Engineer: The target is the DUF4174 domain-containing protein from Vibrio inusitatus.

Its sequence is: MASMKNGKEINSLSDFKWNYRVILINQLHSDIDFQNVLNTMSSEISERHIAWFLLTEGDVISNLNVRLSNDIQLQMQNTTASSNVVLIGKDGGIKMKLDELDLPAIFREIDSMPMRQAEMNNQLL

The starting minibinder is: SEEETKRAVKNLKKMLTDPIRVPALSEEARELIRQAENPEQIHNTLLLFYEKTGNEEILKIIKAFG

Co-folded model of the target and the binder:
């Protein structure tokens, strides 16, 4: 077992509200290297305030250095039970469900949202 | 960052309180949005006015909020 991460324990997906958009990815049945894809797009992910979580057989991998309680891990499993990829907005609402990770589609969805448009300073129009 | 969040809230208020861009909101709703200090307060105001009016255009904003 990896050593416990320093910092805040997270007990619920609601703890991310208003700070992060969340991507949950169920990787239990996939041979695709999702971590490599996510790391390649780290700048675009950070710009959109995205926390991502890969649900693997032995662990939950993330771009955040947080400790996840059993309660939130179960919540993540339940949330991805019917779709392998779920996007959750900063308001805590499910915004998108996909069978496979598609970061360009997720970025387009996020970029259409009023709060994201306000973050981007859409005064350029 | 904190500065980015404050600027985003300012921009969000400008967008939502413009009666040409968002005619679905009453002036009462716009005034409460102008007073908001964070995105949660704006979101809660939208929920309140959707509950009061049943206006589906407000629900569209809530669902996509972000």
């Amino acid at each position: 077992m990896a050593s416990m991460k320093n910092g805040k324990e997270i007990n619920s997906l609601s703890d991310f509200k208003w700070n992060y958009r969340v991507i949950l990815i169920n990787q239990l049945h996939s041979d695709i290297d999702f971590q490599n894809v996510l790391n390649t797009m780290s700048s675009e992910i950070s710009e959109r305030h995205i926390a991502w979580f890969l649900l693997t057989e032995g662990d939950v991998i993330s771009n955040l250095n947080v400790r996840l309680s059993n309660d939130i891990q179960l919540q993540m499993q339940n949330t991805t039970a019917s779709s392998n990829v779920v996007l959750i907005g900063k308001d805590g609402g499910i915004k998108m469900k996909l069978d496979e990770l598609d970061l360009p589609a997720i970025f387009r969805e996020i970029d259409s949202m009023p709060m994201r448009q306000a973050e981007m300073n859409n005064q350029l129009l | 960052s904190e500065e980015e969040t404050k600027r985003a809230v300012k921009n969000l208020k400008k967008m939502l309180t413009d009666p040409i861009r968002v005619p679905a909101l009453s002036e009462e709703a716009r005034e409460l949005i102008r007073q908001a200090e964070n995105p949660e307060q704006i979101h809660n105001t939208l929920l309140l006015f959707y509950e009061k009016t049943g206006n589906e255009e407000i629900l569209k904003i809530i669902k996509a909020f972000g």

Analyst: All the structures and effects on binding here are computed predictions, with nothing measured in a lab.

Engineer: In the first round, does A64S compromise binding relative to the parent, our best design so far?

Analyst: No, it is predicted to match the parent. Ala64, in the binder's fourth helix, only grazes the target's Lys95, Met113 and Pro114, and serine does the same. The added hydroxyl appears to find no partner, and alanine stays.

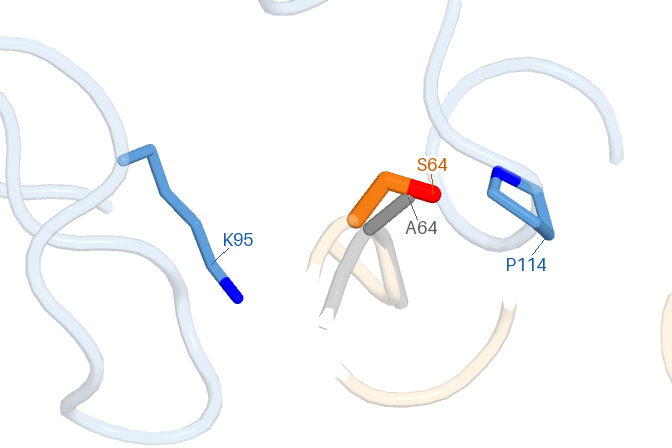
A64S beside target Lys95 and Pro114, with the old side chain in gray, the new one in orange and target residues in blue. These views use one predicted model apiece and draw its polar contacts as dashes; the text goes by what most predictions agree on, which may be fewer bonds.

Engineer: Does E37K improve complementarity at the interface?

Analyst: No, predicted binding is essentially unchanged. Position 37 lies in a binder loop where neither glutamate nor lysine keeps in contact with the target, which probably explains why reversing the charge matters so little. Glu37 stays.

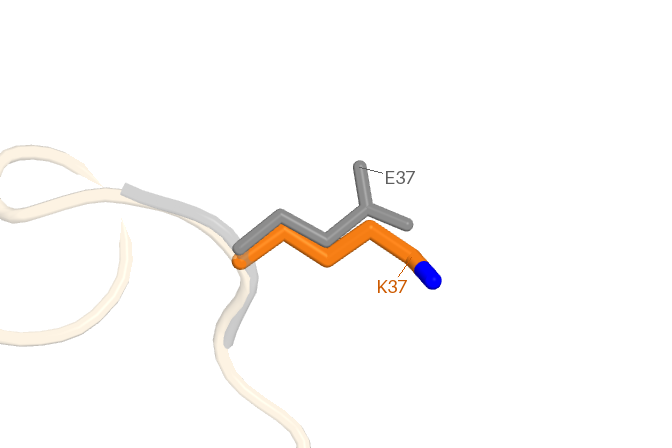
E37K, with no target residue near enough to be drawn.

Engineer: Suppose I say K14E would impair recognition of the target. Is that true?

Analyst: Not true; recognition is expected to hold steady. Lys14, in the binder's first helix, brushes the target's Gln123, while glutamate has no lasting contact. That light touch seems dispensable, and the parent is unchanged.

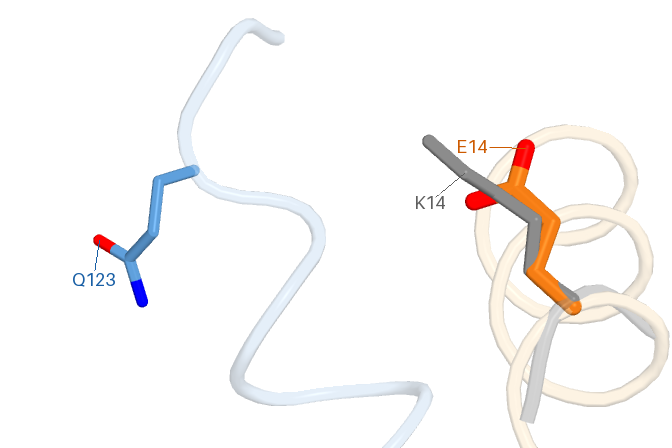
K14E, shown with target Gln123.

Engineer: Does K63R make this a better binder?

Analyst: No, it is predicted to be about the same. This position in the binder's fourth helix hydrogen-bonds to the target's Lys95 through its backbone, which arginine can do just as lysine does. The parent keeps Lys63.

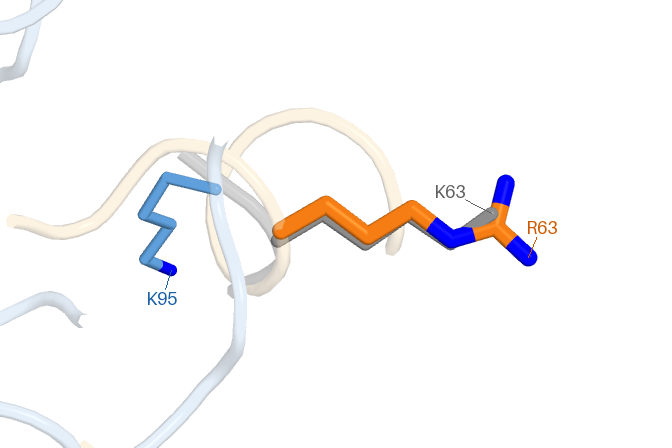
K63R, shown with target Lys95.

Engineer: True or false: A8G weakens binding to the target.

Analyst: True, predicted binding becomes far weaker. Ala8, in the binder's first helix, rests against the target's Glu119, whereas glycine only skims target Ala118. Removing the methyl group likely costs both packing and helix stability. A new contact between binder Phe65 and target Asp91 does not make up for it, so Ala8 stays.

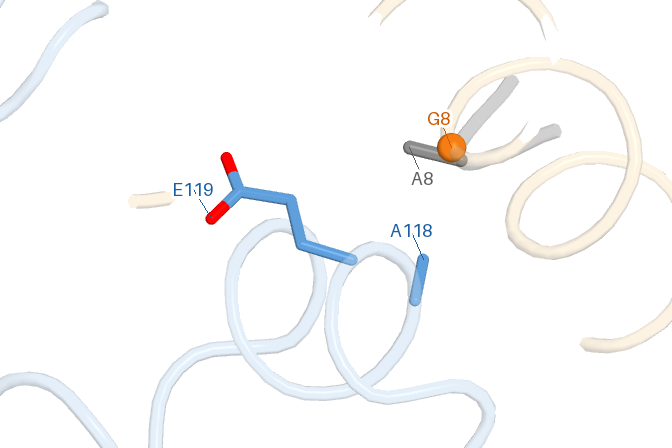
A8G, shown with target Ala118 and Glu119.

Engineer: Does M15F compromise binding relative to the parent?

Analyst: Yes, the prediction is that it does. Met15, in the binder's first helix, lies against the target's Ala118, while phenylalanine meets target Leu124 instead. Elsewhere, binder Glu4 gains a hydrogen bond to target His49, and binder Ala8 gains contact with Ala118. The rigid ring may fit poorly where flexible methionine sits, shifting the binder. Met15 is retained.

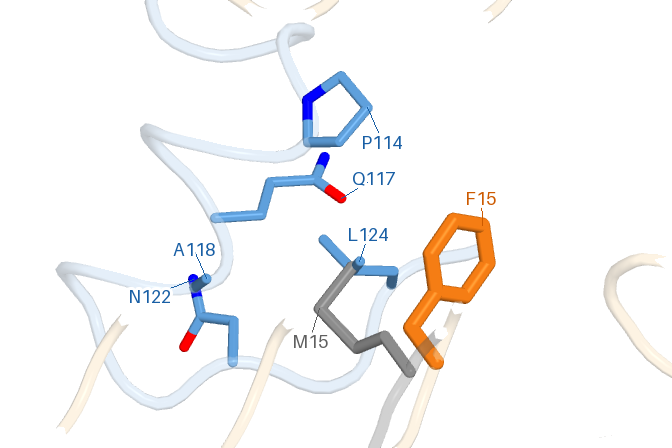
M15F among target Pro114, Gln117, Ala118, Asn122 and Leu124.

Engineer: Does H43W give a better fit to the target?

Analyst: No, modelled binding stays about level. His43, in the binder's third helix, sits against the target's loop residues Trp18 and Asp91, and so does tryptophan. There seems to be room for a larger ring, but no reward for size alone. The parent stands.

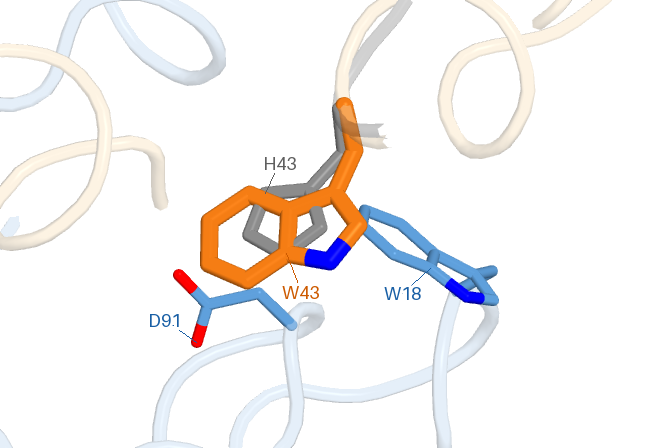
H43W, shown with target Trp18 and Asp91.

Engineer: At the same position, would H43Y impair recognition?

Analyst: No, recognition is predicted to improve, and this design becomes the parent. Tyrosine meets the same target residues, Trp18 and Asp91, so the contacts alone don't explain the gain. Since tryptophan only matches histidine, tyrosine's particular shape or its hydroxyl may suit this partly aromatic, partly polar patch.

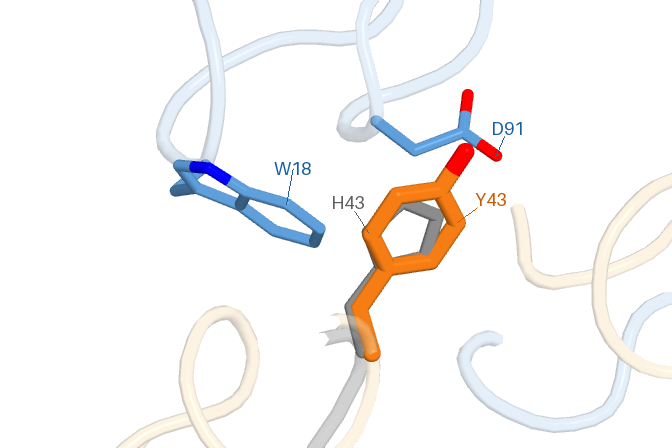
H43Y, shown with target Trp18 and Asp91.

Engineer: With Tyr43 in the binder, does A64S make it any better?

Analyst: No, again the prediction is hardly different. Like alanine, serine stays at the fringe of the target's Lys95, Met113 and Pro114. Binder Met15 picks up contact with Pro114 to no evident benefit, and Ala64 remains.

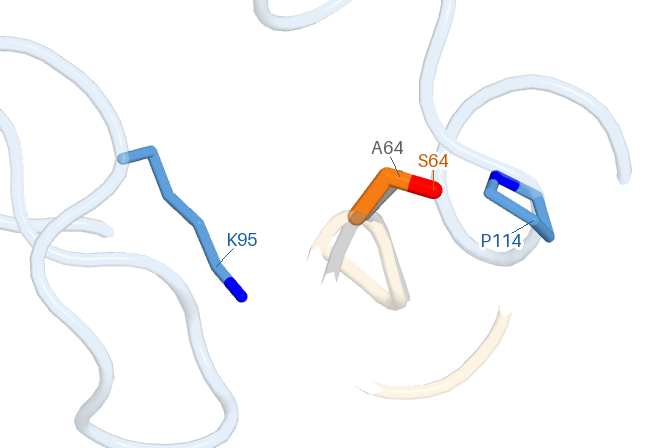
A64S in the Tyr43 binder, shown with target Lys95 and Pro114.

Engineer: True or false: G66Q makes this a weaker binder.

Analyst: True, it is predicted to be far weaker. Gly66 is the binder's last residue, and its backbone hydrogen-bonds to the target's Arg21 and to the backbone of target Lys90. With glutamine the binder cannot be placed with confidence, so there are no reliable new contacts to describe. This end may need glycine's small size or backbone freedom to settle in. Gly66 stays.

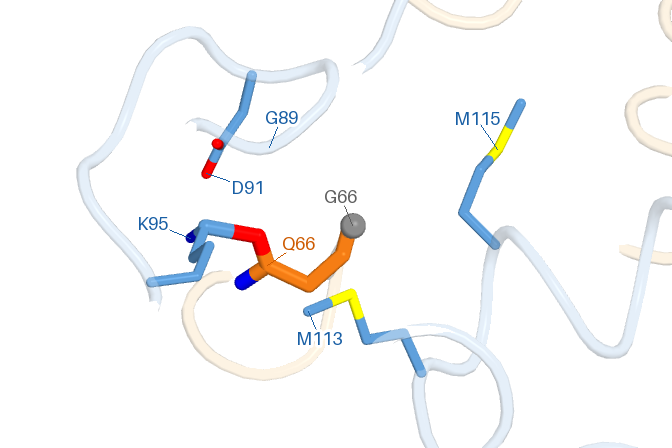
G66Q, shown with target Gly89, Asp91, Lys95, Met113 and Met115.

Engineer: Is binding compromised by I61L?

Analyst: No, computed binding matches the parent's. Ile61, in the binder's fourth helix, only just reaches the target's Pro114, and leucine has no persistent contact, while binder Met15 gains contact with that proline. Position 61 looks peripheral to the interface, and the substitution is not carried forward.

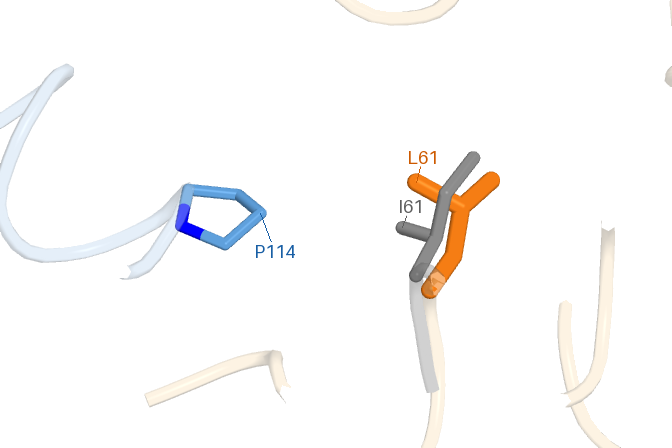
I61L, shown with target Pro114.

Engineer: Does R7S improve complementarity with the target?

Analyst: No, binding is expected to stay much the same. Arg7, in the binder's first helix, leans on the target's Asn122, and the shorter serine loses that contact. It apparently contributes little, though the parent keeps arginine.

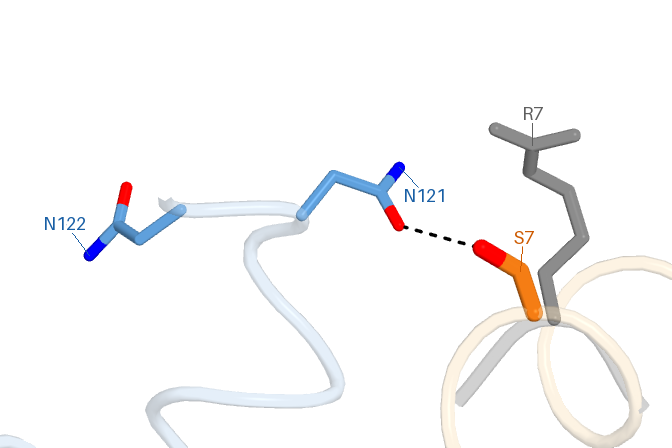
R7S, shown with target Asn121 and Asn122.

Engineer: My statement for this round is that N11K would impair recognition. True?

Analyst: True, recognition is predicted to suffer. Asn11, in the binder's first helix, sits against the target's Ala118 and hydrogen-bonds to its backbone. Lysine still touches Ala118 but also reaches target Asn121, and bonds to that backbone instead. The short amide probably fits the spacing better than a long, flexible, charged side chain, so Asn11 stays.

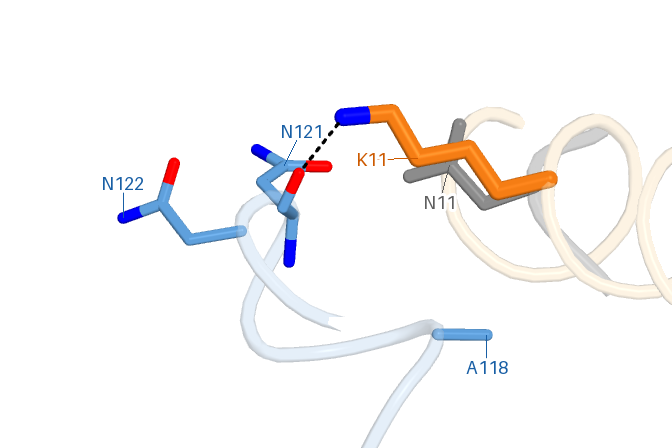
N11K, shown with target Ala118, Asn121 and Asn122.

Engineer: Does L12I make for a better binder?

Analyst: No, a far worse one by prediction. Leu12, in the binder's first helix, nestles against the target's Pro114 and Ala118. Isoleucine keeps both and adds target Met115, so lost contacts are not the explanation. It branches closer to the backbone, which may strain the helix or its fit against the target. Leu12 is kept.

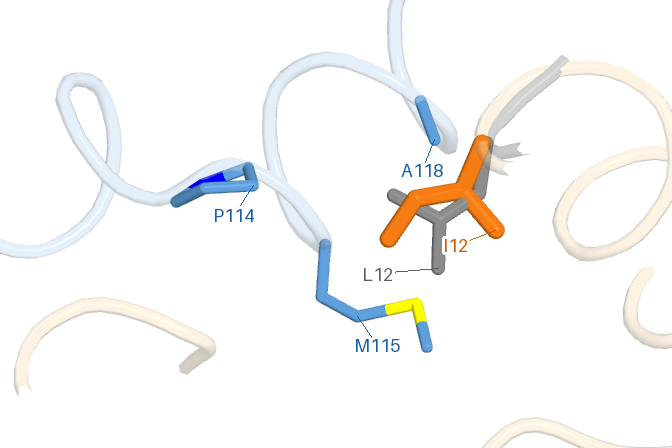
L12I, shown with target Pro114, Met115 and Ala118.

Engineer: True or false: P39H weakens the binder's hold on the target.

Analyst: False, predicted binding becomes stronger, and His39 joins Tyr43 in the parent. At this position in the binder's third helix, proline and histidine both contact the target's Trp18 and Met115. With the partners unchanged the cause is uncertain, but the flat imidazole ring may offer more surface to the indole and the methionine side chain.

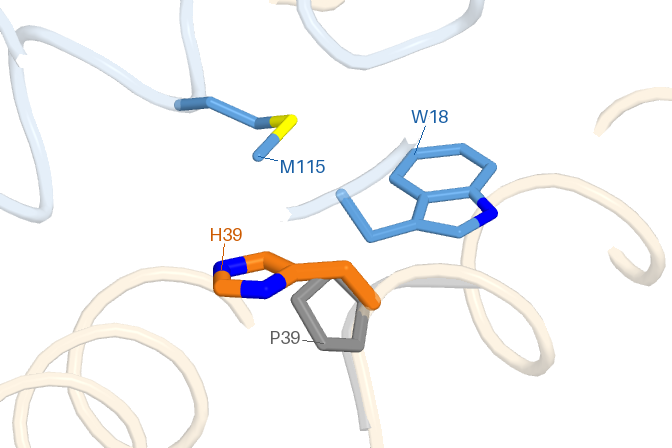
P39H, shown with target Trp18 and Met115.

Engineer: Does E40V make the interface more complementary?

Analyst: No, modelled binding worsens greatly. Glu40, in the binder's third helix, lies along the target's Trp18, and valine touches it too, so the contacts leave the loss unexplained. Short, branched valine may cover the ring less well or favor the helix less, and the lost charge could also matter. Glu40 stays.

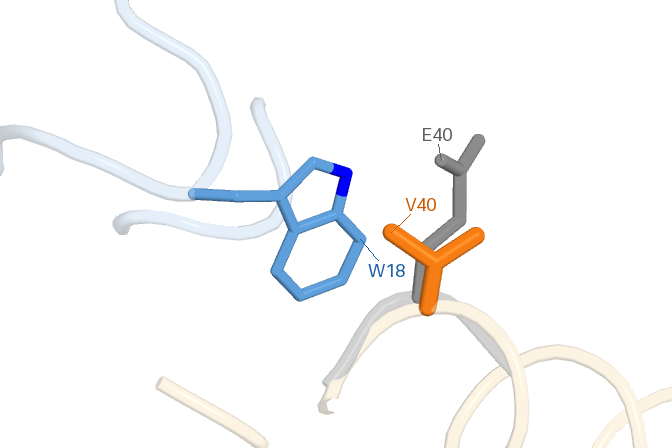
E40V, shown with target Trp18.

Engineer: Is it true that E4Q would impair recognition?

Analyst: Not true; predicted recognition stays steady. Position 4, in the binder's first helix, hydrogen-bonds through its backbone to the target's Asn122 with either side chain, so its charge seems unimportant. The parent keeps Glu4.

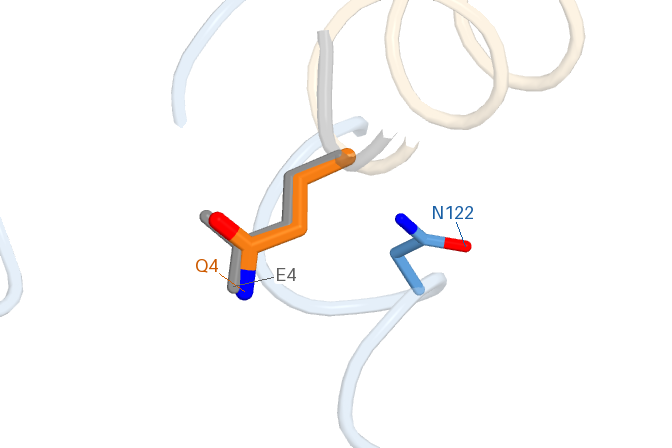
E4Q, shown with target Asn122.

Engineer: Which design comes out best overall?

Analyst: The one carrying H43Y and P39H. It is predicted to bind far better than the starting design, and its interface is modelled with confidence.

Its sequence is: SEEETKRAVKNLKKMLTDPIRVPALSEEARELIRQAENHEQIYNTLLLFYEKTGNEEILKIIKAFG

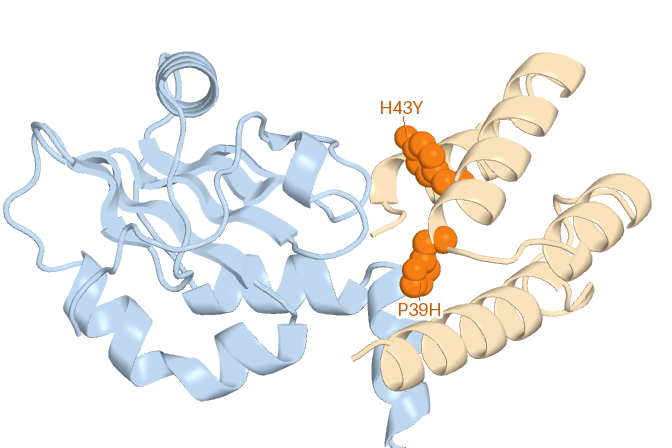
The whole final complex, with the target in pale blue, the binder in pale orange and the side chains from P39H and H43Y as orange spheres.

Engineer: So what does this target want from a binder?

Analyst: The predictions favor a close fit in three regions. Along the target helix from Pro114 to Asn122, they favor binder Ala8 for its small methyl group, Asn11 for its short hydrogen-bonding amide, and Leu12 and Met15 for nonpolar packing. Around the target's Trp18, with Met115 and Asp91, they favor the rings of binder His39 and Tyr43, with glutamate kept at 40. At the binder's tail, they favor backbone hydrogen bonds, from Lys63 to target Lys95, from Phe65 to target Met115, and from Gly66 to target Arg21 and Lys90. Phe65 also rests against the target's Trp18, Asp91 and Met115, though no substitution tests it.

In the binder, the predictions argue most strongly against glycine at 8, the beta-branched isoleucine at 12 and valine at 40, and glutamine at 66. They also disfavor lysine at 11 and phenylalanine at 15. The substitutions tried at 4, 7, 14, 37, 61, 63 and 64 are predicted to make little difference, while the predicted gains come from choosing the rings that meet the target's Trp18.